Side-chain requirements of a minibinder against a cupin barrel protein

The site on the target, a Cupin 2 conserved barrel domain-containing protein from Dikarya, posed a problem of mixed chemistry. Its strands presented aromatic and aliphatic side chains among charged ones, next to a histidine-bearing loop. A binder had to cover the nonpolar surface without stripping water from polar groups for which it offered no partner.

Target sequence: MSRKEAEEQVSSWGFQHVFTWSDRANAHYPPHAHAGLTTHLILSGELTITYPDDANPSKETFGPGSRLDVDAKRRHEVFVGSAGCTYVIGE

Starting sequence of the 92-residue helical minibinder: GLHFSPKTVDEAIKDLRKIGAEQKKLADEGDLNNPEVRAEFEEAAKAVHKYLSKKEIKELLKKMQNSPDENARIGFFIFKYMLLQMGVDLYQ

Modelled complex:
């Protein structure tokens, strides 16, 4: 799937702001939240997410072709894989 | 550029839009992860965090997100995600 096709797909899901980004290997996003639903369509590499406010938090890893949604206001932490990650963000 | 000391929200927007234009050009050429552009955004995020208040940062992000200029919108996303990597709380 091309970058442009992926951006069109995320836009078709109803997200008003769509952007393709590439994080380098082992980038880290400390716990944070967003006011609205966010989506991530992964094109290459991996993202691992955990929800530190869950009673028994566990990590889940998403690879190419996956759609990772984070609910509005849900606090989460993200770890970028050892090969980096390129993904389309919808907000 | 390379040394960001923004005095106002509008000055910061101008700087970030310029880097957004660089990112757009390289991304259109297939270079989504250019290390020099990444370093410019990292330095801009540090400078904005150092010199602007939380209120000013929120104003900056809102203006860039709503800008009719694609380069400003690109600058917005990258800058926001750089701030999130720094652990800056932007939610509210």

All complexes described here were models, and all outcomes were predicted from them, not measured. In the starting model, binder helix 4 lay across the target's strands, with helices 1 and 2 and two loops contributing further contacts. Each round compared a variant with the parent sequence, meaning the best design up to that point. Substitutions always refer to the binder.

Round 1. Q65S+F77E was disfavored by the calculation. In helix 4, F77 had rested against target H17, F19 and E91, whereas glutamate kept only the F19 packing and brought its negative charge near target E91. In helix 3, serine lost the glancing contacts of Q65, and binder I74 and I78 also left target F19. Charge repulsion and lost aromatic packing were likely causes, although neither substitution was tested alone.

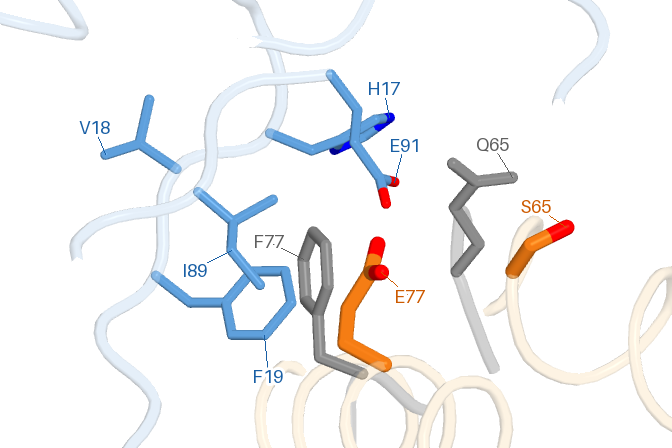
F77E and Q65S near target H17, F19 and E91, with old side chains in gray, new ones in orange and target residues in blue. Here and below, any dashes link polar atoms that lie close in one sampled model; only those that persist from model to model count as bonds in the text.

Round 2. L32T+F77Y was inferior by the score. The loop residue L32 had packed against target R3 and T20, but the smaller threonine only grazed R3. Tyrosine preserved the packing of F77 and added a hydrogen bond to target H17, while binder I74 lost target F19. The lost packing may have outweighed the new bond, but the cost could not be assigned to either position.

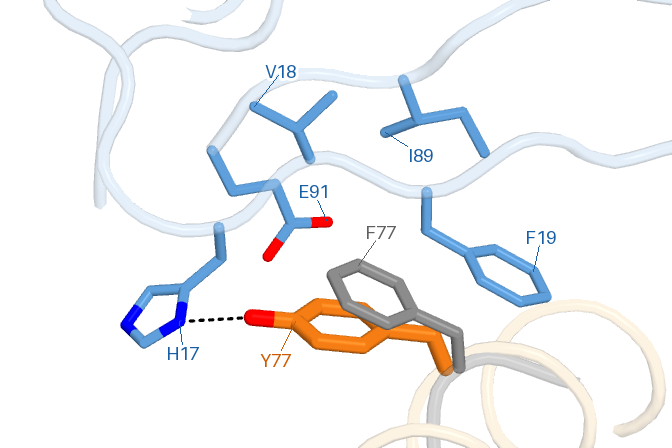
F77Y among target H17, V18, F19, I89 and E91.

Round 3. F76Y was predicted to be beneficial and entered the parent sequence. F76, in helix 4, had made no lasting contact, whereas tyrosine lay against target E91 and hydrogen-bonded to it. Binder Q65 also gained a hydrogen bond to that glutamate, and binder F77 extended its packing to target V18 and I89. The added hydroxyl probably helped by giving the carboxylate a donor.

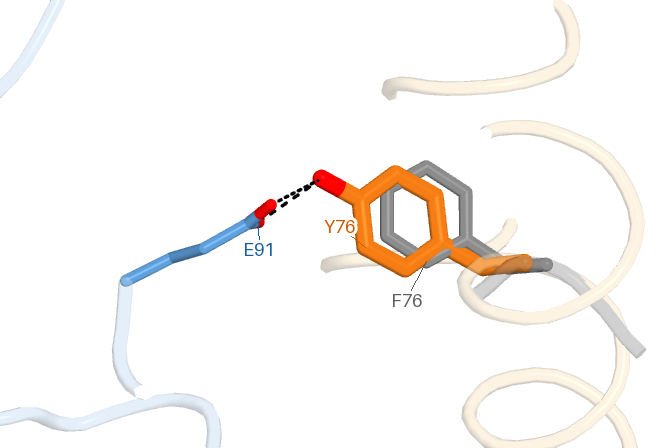
F76Y beside target E91.

Round 4. R38S was predicted to be neutral and was not retained. From helix 2, arginine had contacted target W21 and hydrogen-bonded to the backbone of target S22. Serine did neither, and a salt bridge between binder E42 and target R24 also disappeared, while binder Q23 gained target F19. The arginine contacts thus appeared dispensable or readily offset.

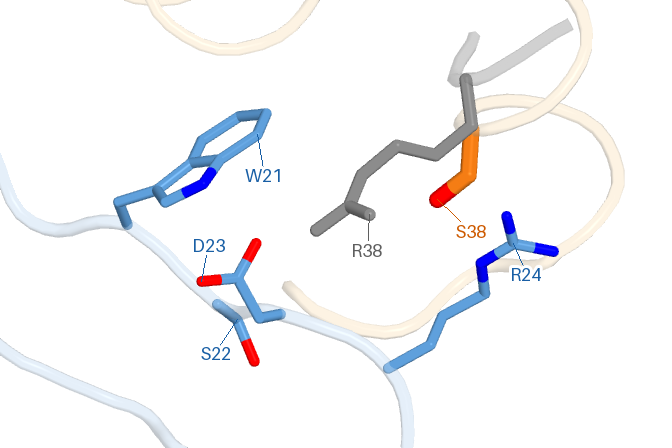
R38S with target W21, S22, D23 and R24.

Round 5. The calculation disfavored L84Q+Q85Y, both in helix 4. Glutamine at 84 kept the leucine's contact with target H32 and hydrogen-bonded to H34, but gave up Y29. Tyrosine at 85 lay against target A27 and Y29 without the hydrogen bonds that Q85 had made to D23 and Y29. Binder Y81 also lost its bond to target E91. These losses plausibly outweighed the gains, which included a salt bridge from binder R38 to target D23.

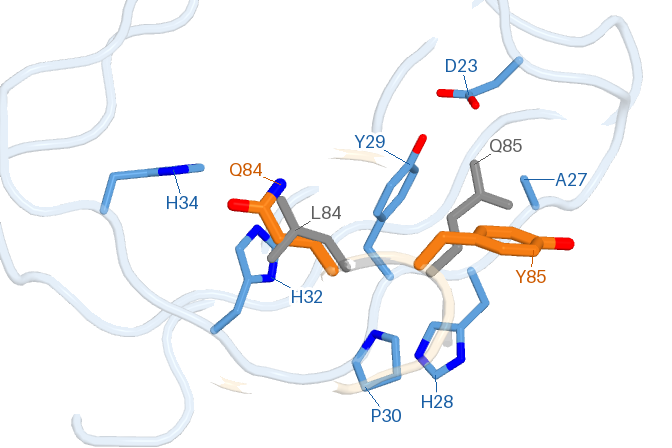
L84Q and Q85Y near target D23, A27, Y29, H32 and H34.

Round 6. Q65R+Y81Q was superior by the score, and both substitutions were carried forward. Arginine at 65 stayed against target H17 and replaced a hydrogen bond to target E91 with a salt bridge. In helix 4, glutamine at 81 preserved the tyrosine's packing with target W21, Y29 and I89, but hydrogen-bonded to target Y29 and Y87 instead of E91. The pair may have matched polar partners better, a cation for the carboxylate and an amide for the tyrosines, although their separate contributions were unresolved.

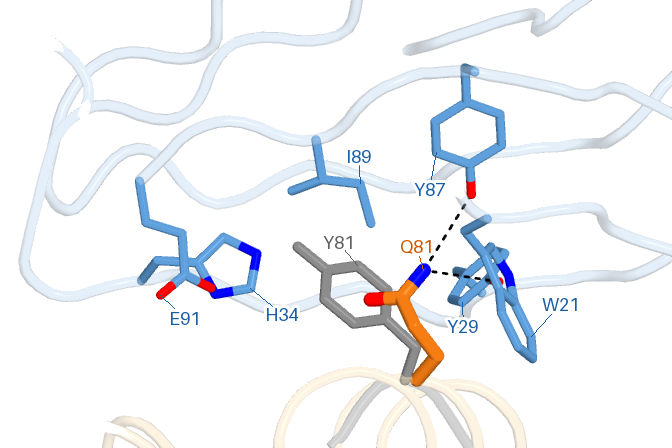
Y81Q among target W21, Y29, Y87, I89 and E91.

Round 7. K80W was predicted to be deleterious. The helix 4 lysine had formed a salt bridge with target E91, which tryptophan replaced with packing against that residue and target H34. Charge pairing apparently mattered more here than a larger contact surface.

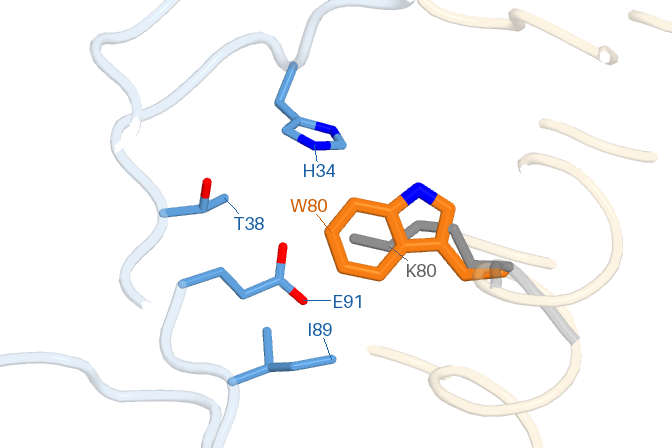
K80W with target H34, I89 and E91.

Round 8. I78Y was level with the parent sequence by the score and was set aside. Isoleucine in helix 4 had spanned target F19 and W21, whereas tyrosine touched only W21. Packing shifted nearby, as binder R73 and Y76 reached target F19 and binder I74 left it, while binder D28 and L32 lost target R3. The gains and losses may have cancelled.

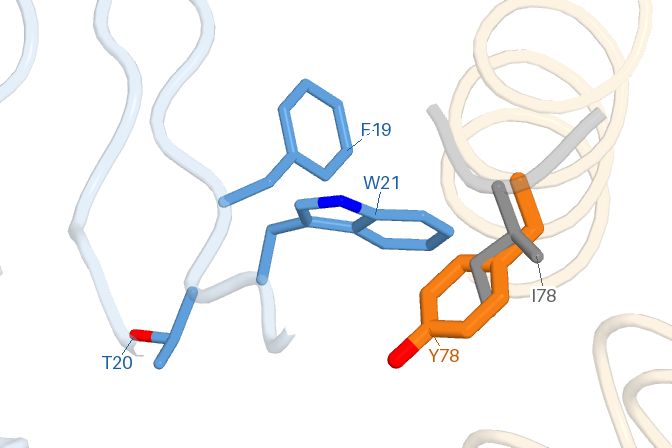
I78Y beside target F19, T20 and W21.

Round 9. The calculation neither favored nor disfavored F77W, so phenylalanine stayed. Both rings covered target H17, V18, F19, I89 and E91. Elsewhere, binder L84 gained target H34, and binder Q81 lost its bond to target Y87. The patch seemed to accommodate a larger aromatic group without rewarding it.

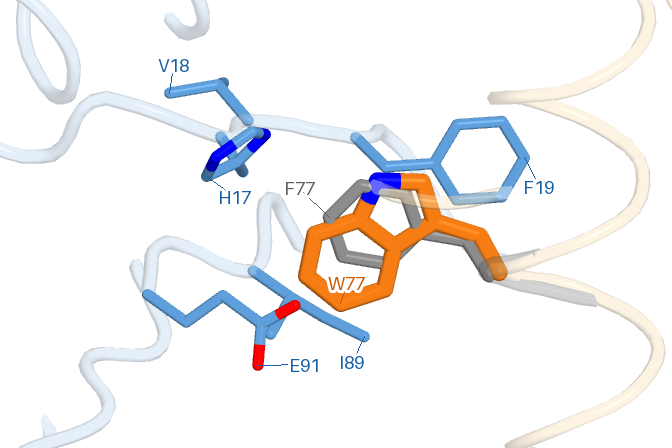
F77W among target H17, V18, F19, I89 and E91.

Round 10. D28E, in helix 1, was predicted to be neutral and was not adopted. Aspartate had formed a salt bridge with target R3, but the longer glutamate found no stable partner. Binder R65 meanwhile gained a backbone hydrogen bond with target H17. The result suggested that the R3 salt bridge was not essential.

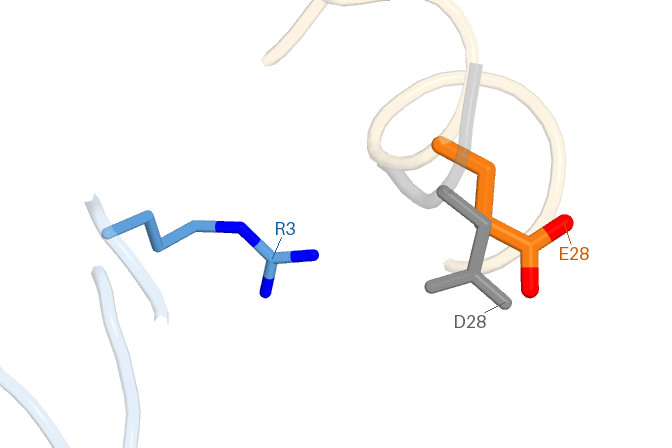
D28E beside target R3.

Round 11. I78D was strongly disfavored by the calculation. Aspartate kept the isoleucine's contact with target W21 but lost F19, as did binder I74. The salt bridge from binder D28 and the packing of binder Y76 against target E91 were also lost. Since tyrosine at 78 had given up F19 without penalty, the likelier cause was the cost of placing a small charged group against an aromatic surface.

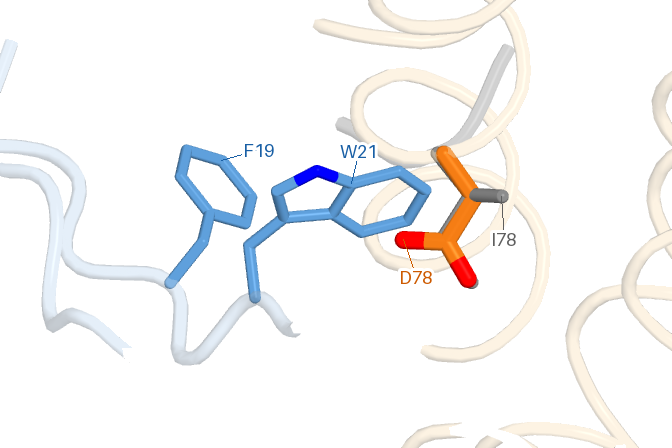
I78D with target F19 and W21.

Round 12. F79A was favored by the calculation and joined the parent sequence. Neither side chain at this helix 4 position made a persistent contact with the target, so direct interactions did not explain the gain. Elsewhere, binder Q23 and F41 reached target F19 and W21, respectively, and binder N33 hydrogen-bonded to target S22, while binder L32, I78 and Q81 lost some packing. Removing the ring may have let the helices settle differently.

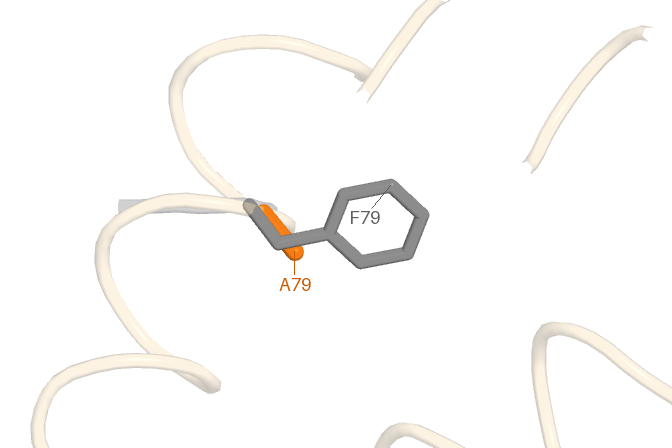
F79A, with no target residue near enough to be drawn.

Round 13. Q85R+Y91F was predicted to be neutral, leaving the parent sequence unchanged. Arginine at 85 remained against target Y29 but lost the glutamine's hydrogen bonds to D23 and Y29. In the binder's terminal loop, phenylalanine covered target A33, H34, A35 and K73 just as tyrosine had. Neither those bonds nor the hydroxyl of binder Y91 appeared indispensable.

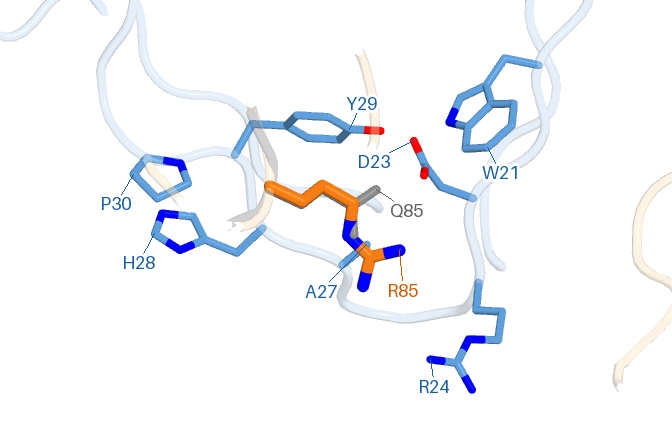
Q85R near target D23, R24 and Y29.

Round 14. By the score, D28P+Y91E was inferior. Proline gave up the salt bridge to target R3, and glutamate merely brushed target A33, where tyrosine had covered A33, H34, A35 and K73. Binder R38 also came close to the like charge of target R24. Because the salt bridge had been expendable in round 10, loss of the ring was a plausible cause, although proline could also have disturbed helix 1.

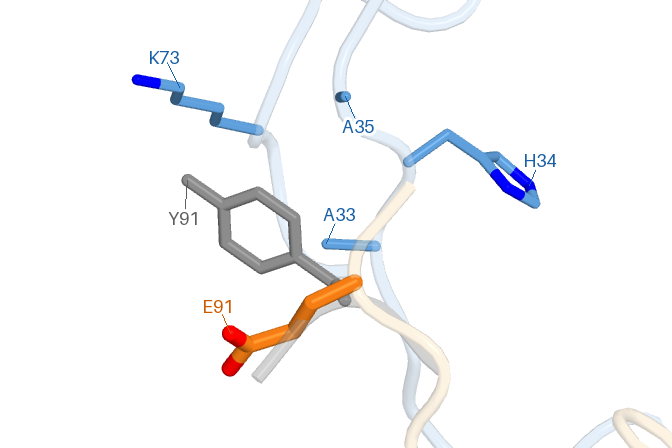
Y91E with target A33, H34, A35 and K73.

Round 15. A27Q+Q85K was neutral in the calculation and was not kept. In helix 1, alanine had scarcely reached target R3, whereas glutamine made backbone hydrogen bonds with R3 and T20 and packed against F19. Lysine at 85 stayed against target Y29 and exchanged the hydrogen bonds of Q85 for a salt bridge with target D23. Binder Q23, F41 and M82 lost their packing against the target's aromatic residues, which may have offset the gains.

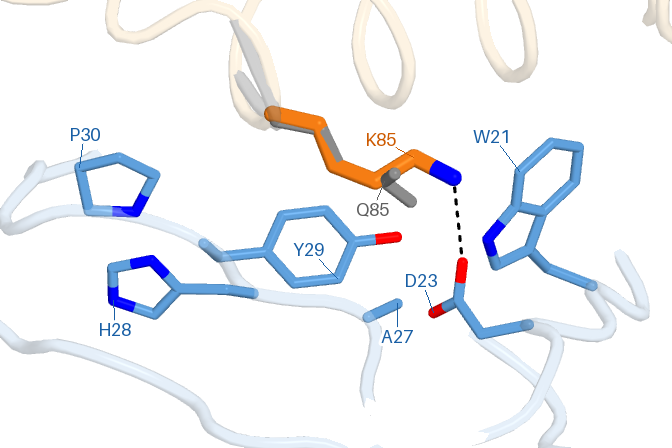
Q85K near target W21, D23 and Y29.

Round 16. M82F was equivalent to the parent sequence by the score, and methionine remained. Either side chain reached from helix 4 to target W21. Binder I78 regained that tryptophan as binder F41 lost it, consistent with a redistribution of nonpolar contact without net benefit.

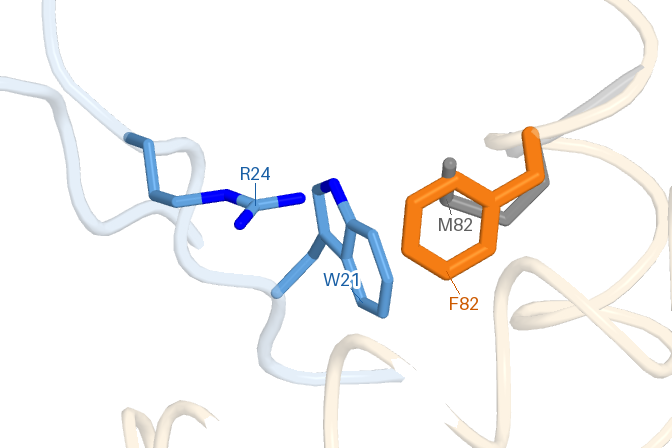
M82F beside target W21 and R24.

Round 17. R38Y was predicted to be neutral and was not carried forward. Tyrosine reproduced the arginine's packing with target W21 and R24, but not its hydrogen bond to the S22 backbone. Together with the serine variant, this suggested a permissive position.

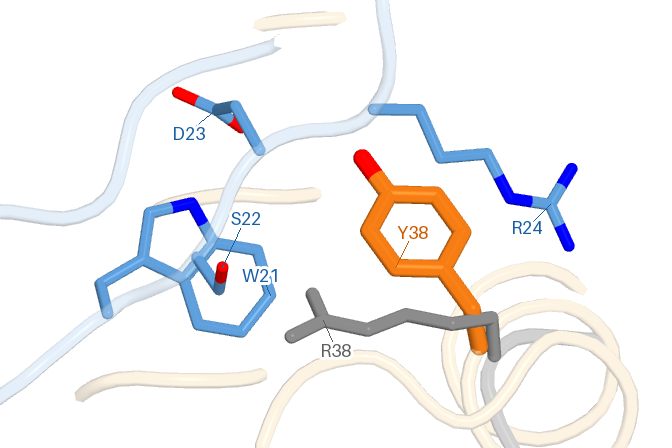
R38Y with target W21, S22, D23 and R24.

The best design overall was the variant from round 12, carrying Q65R+F76Y+F79A+Y81Q. It was far superior to the starting design by the score, and its interface was predicted with confidence.

Final sequence: GLHFSPKTVDEAIKDLRKIGAEQKKLADEGDLNNPEVRAEFEEAAKAVHKYLSKKEIKELLKKMRNSPDENARIGYFIAKQMLLQMGVDLYQ

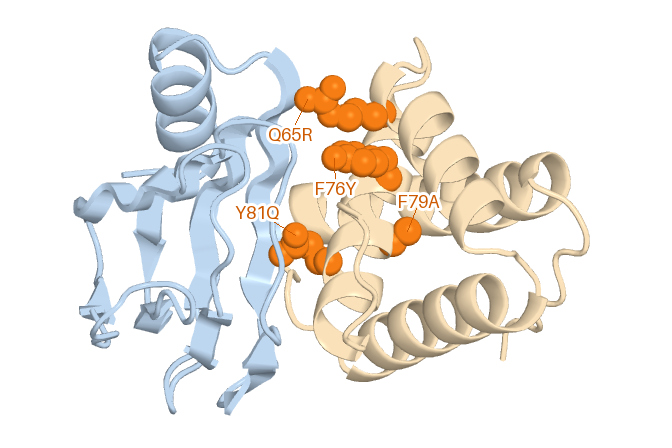
The whole final complex, with the target in pale blue, the binder in pale orange and the side chains changed by Q65R+F76Y+F79A+Y81Q as orange spheres.

Taken together, the predictions favored an interface carried by binder helix 4, with an aromatic residue at 77 over target H17, V18, F19 and I89, and uncharged, largely nonpolar side chains at 78 and 82 near target F19 and W21. Around target E91, they favored a hydrogen-bond donor and positive charge, supplied by binder Y76, K80 and R65. The arginine was favored jointly with binder Q81, whose amide engaged target Y29 and Y87. Alanine was preferred to phenylalanine at binder position 79, and an aromatic ring at binder position 91 appeared to suit the target loop around H34. Binder positions 28, 38 and 85 tolerated some variation. The calculations argued most strongly against aspartate at 78, and also against trading the lysine at 80 for tryptophan. With less certainty, because the substitutions came in pairs, they argued against glutamate in place of the rings at 77 and 91, and against giving up the leucine packing at 32 and 84.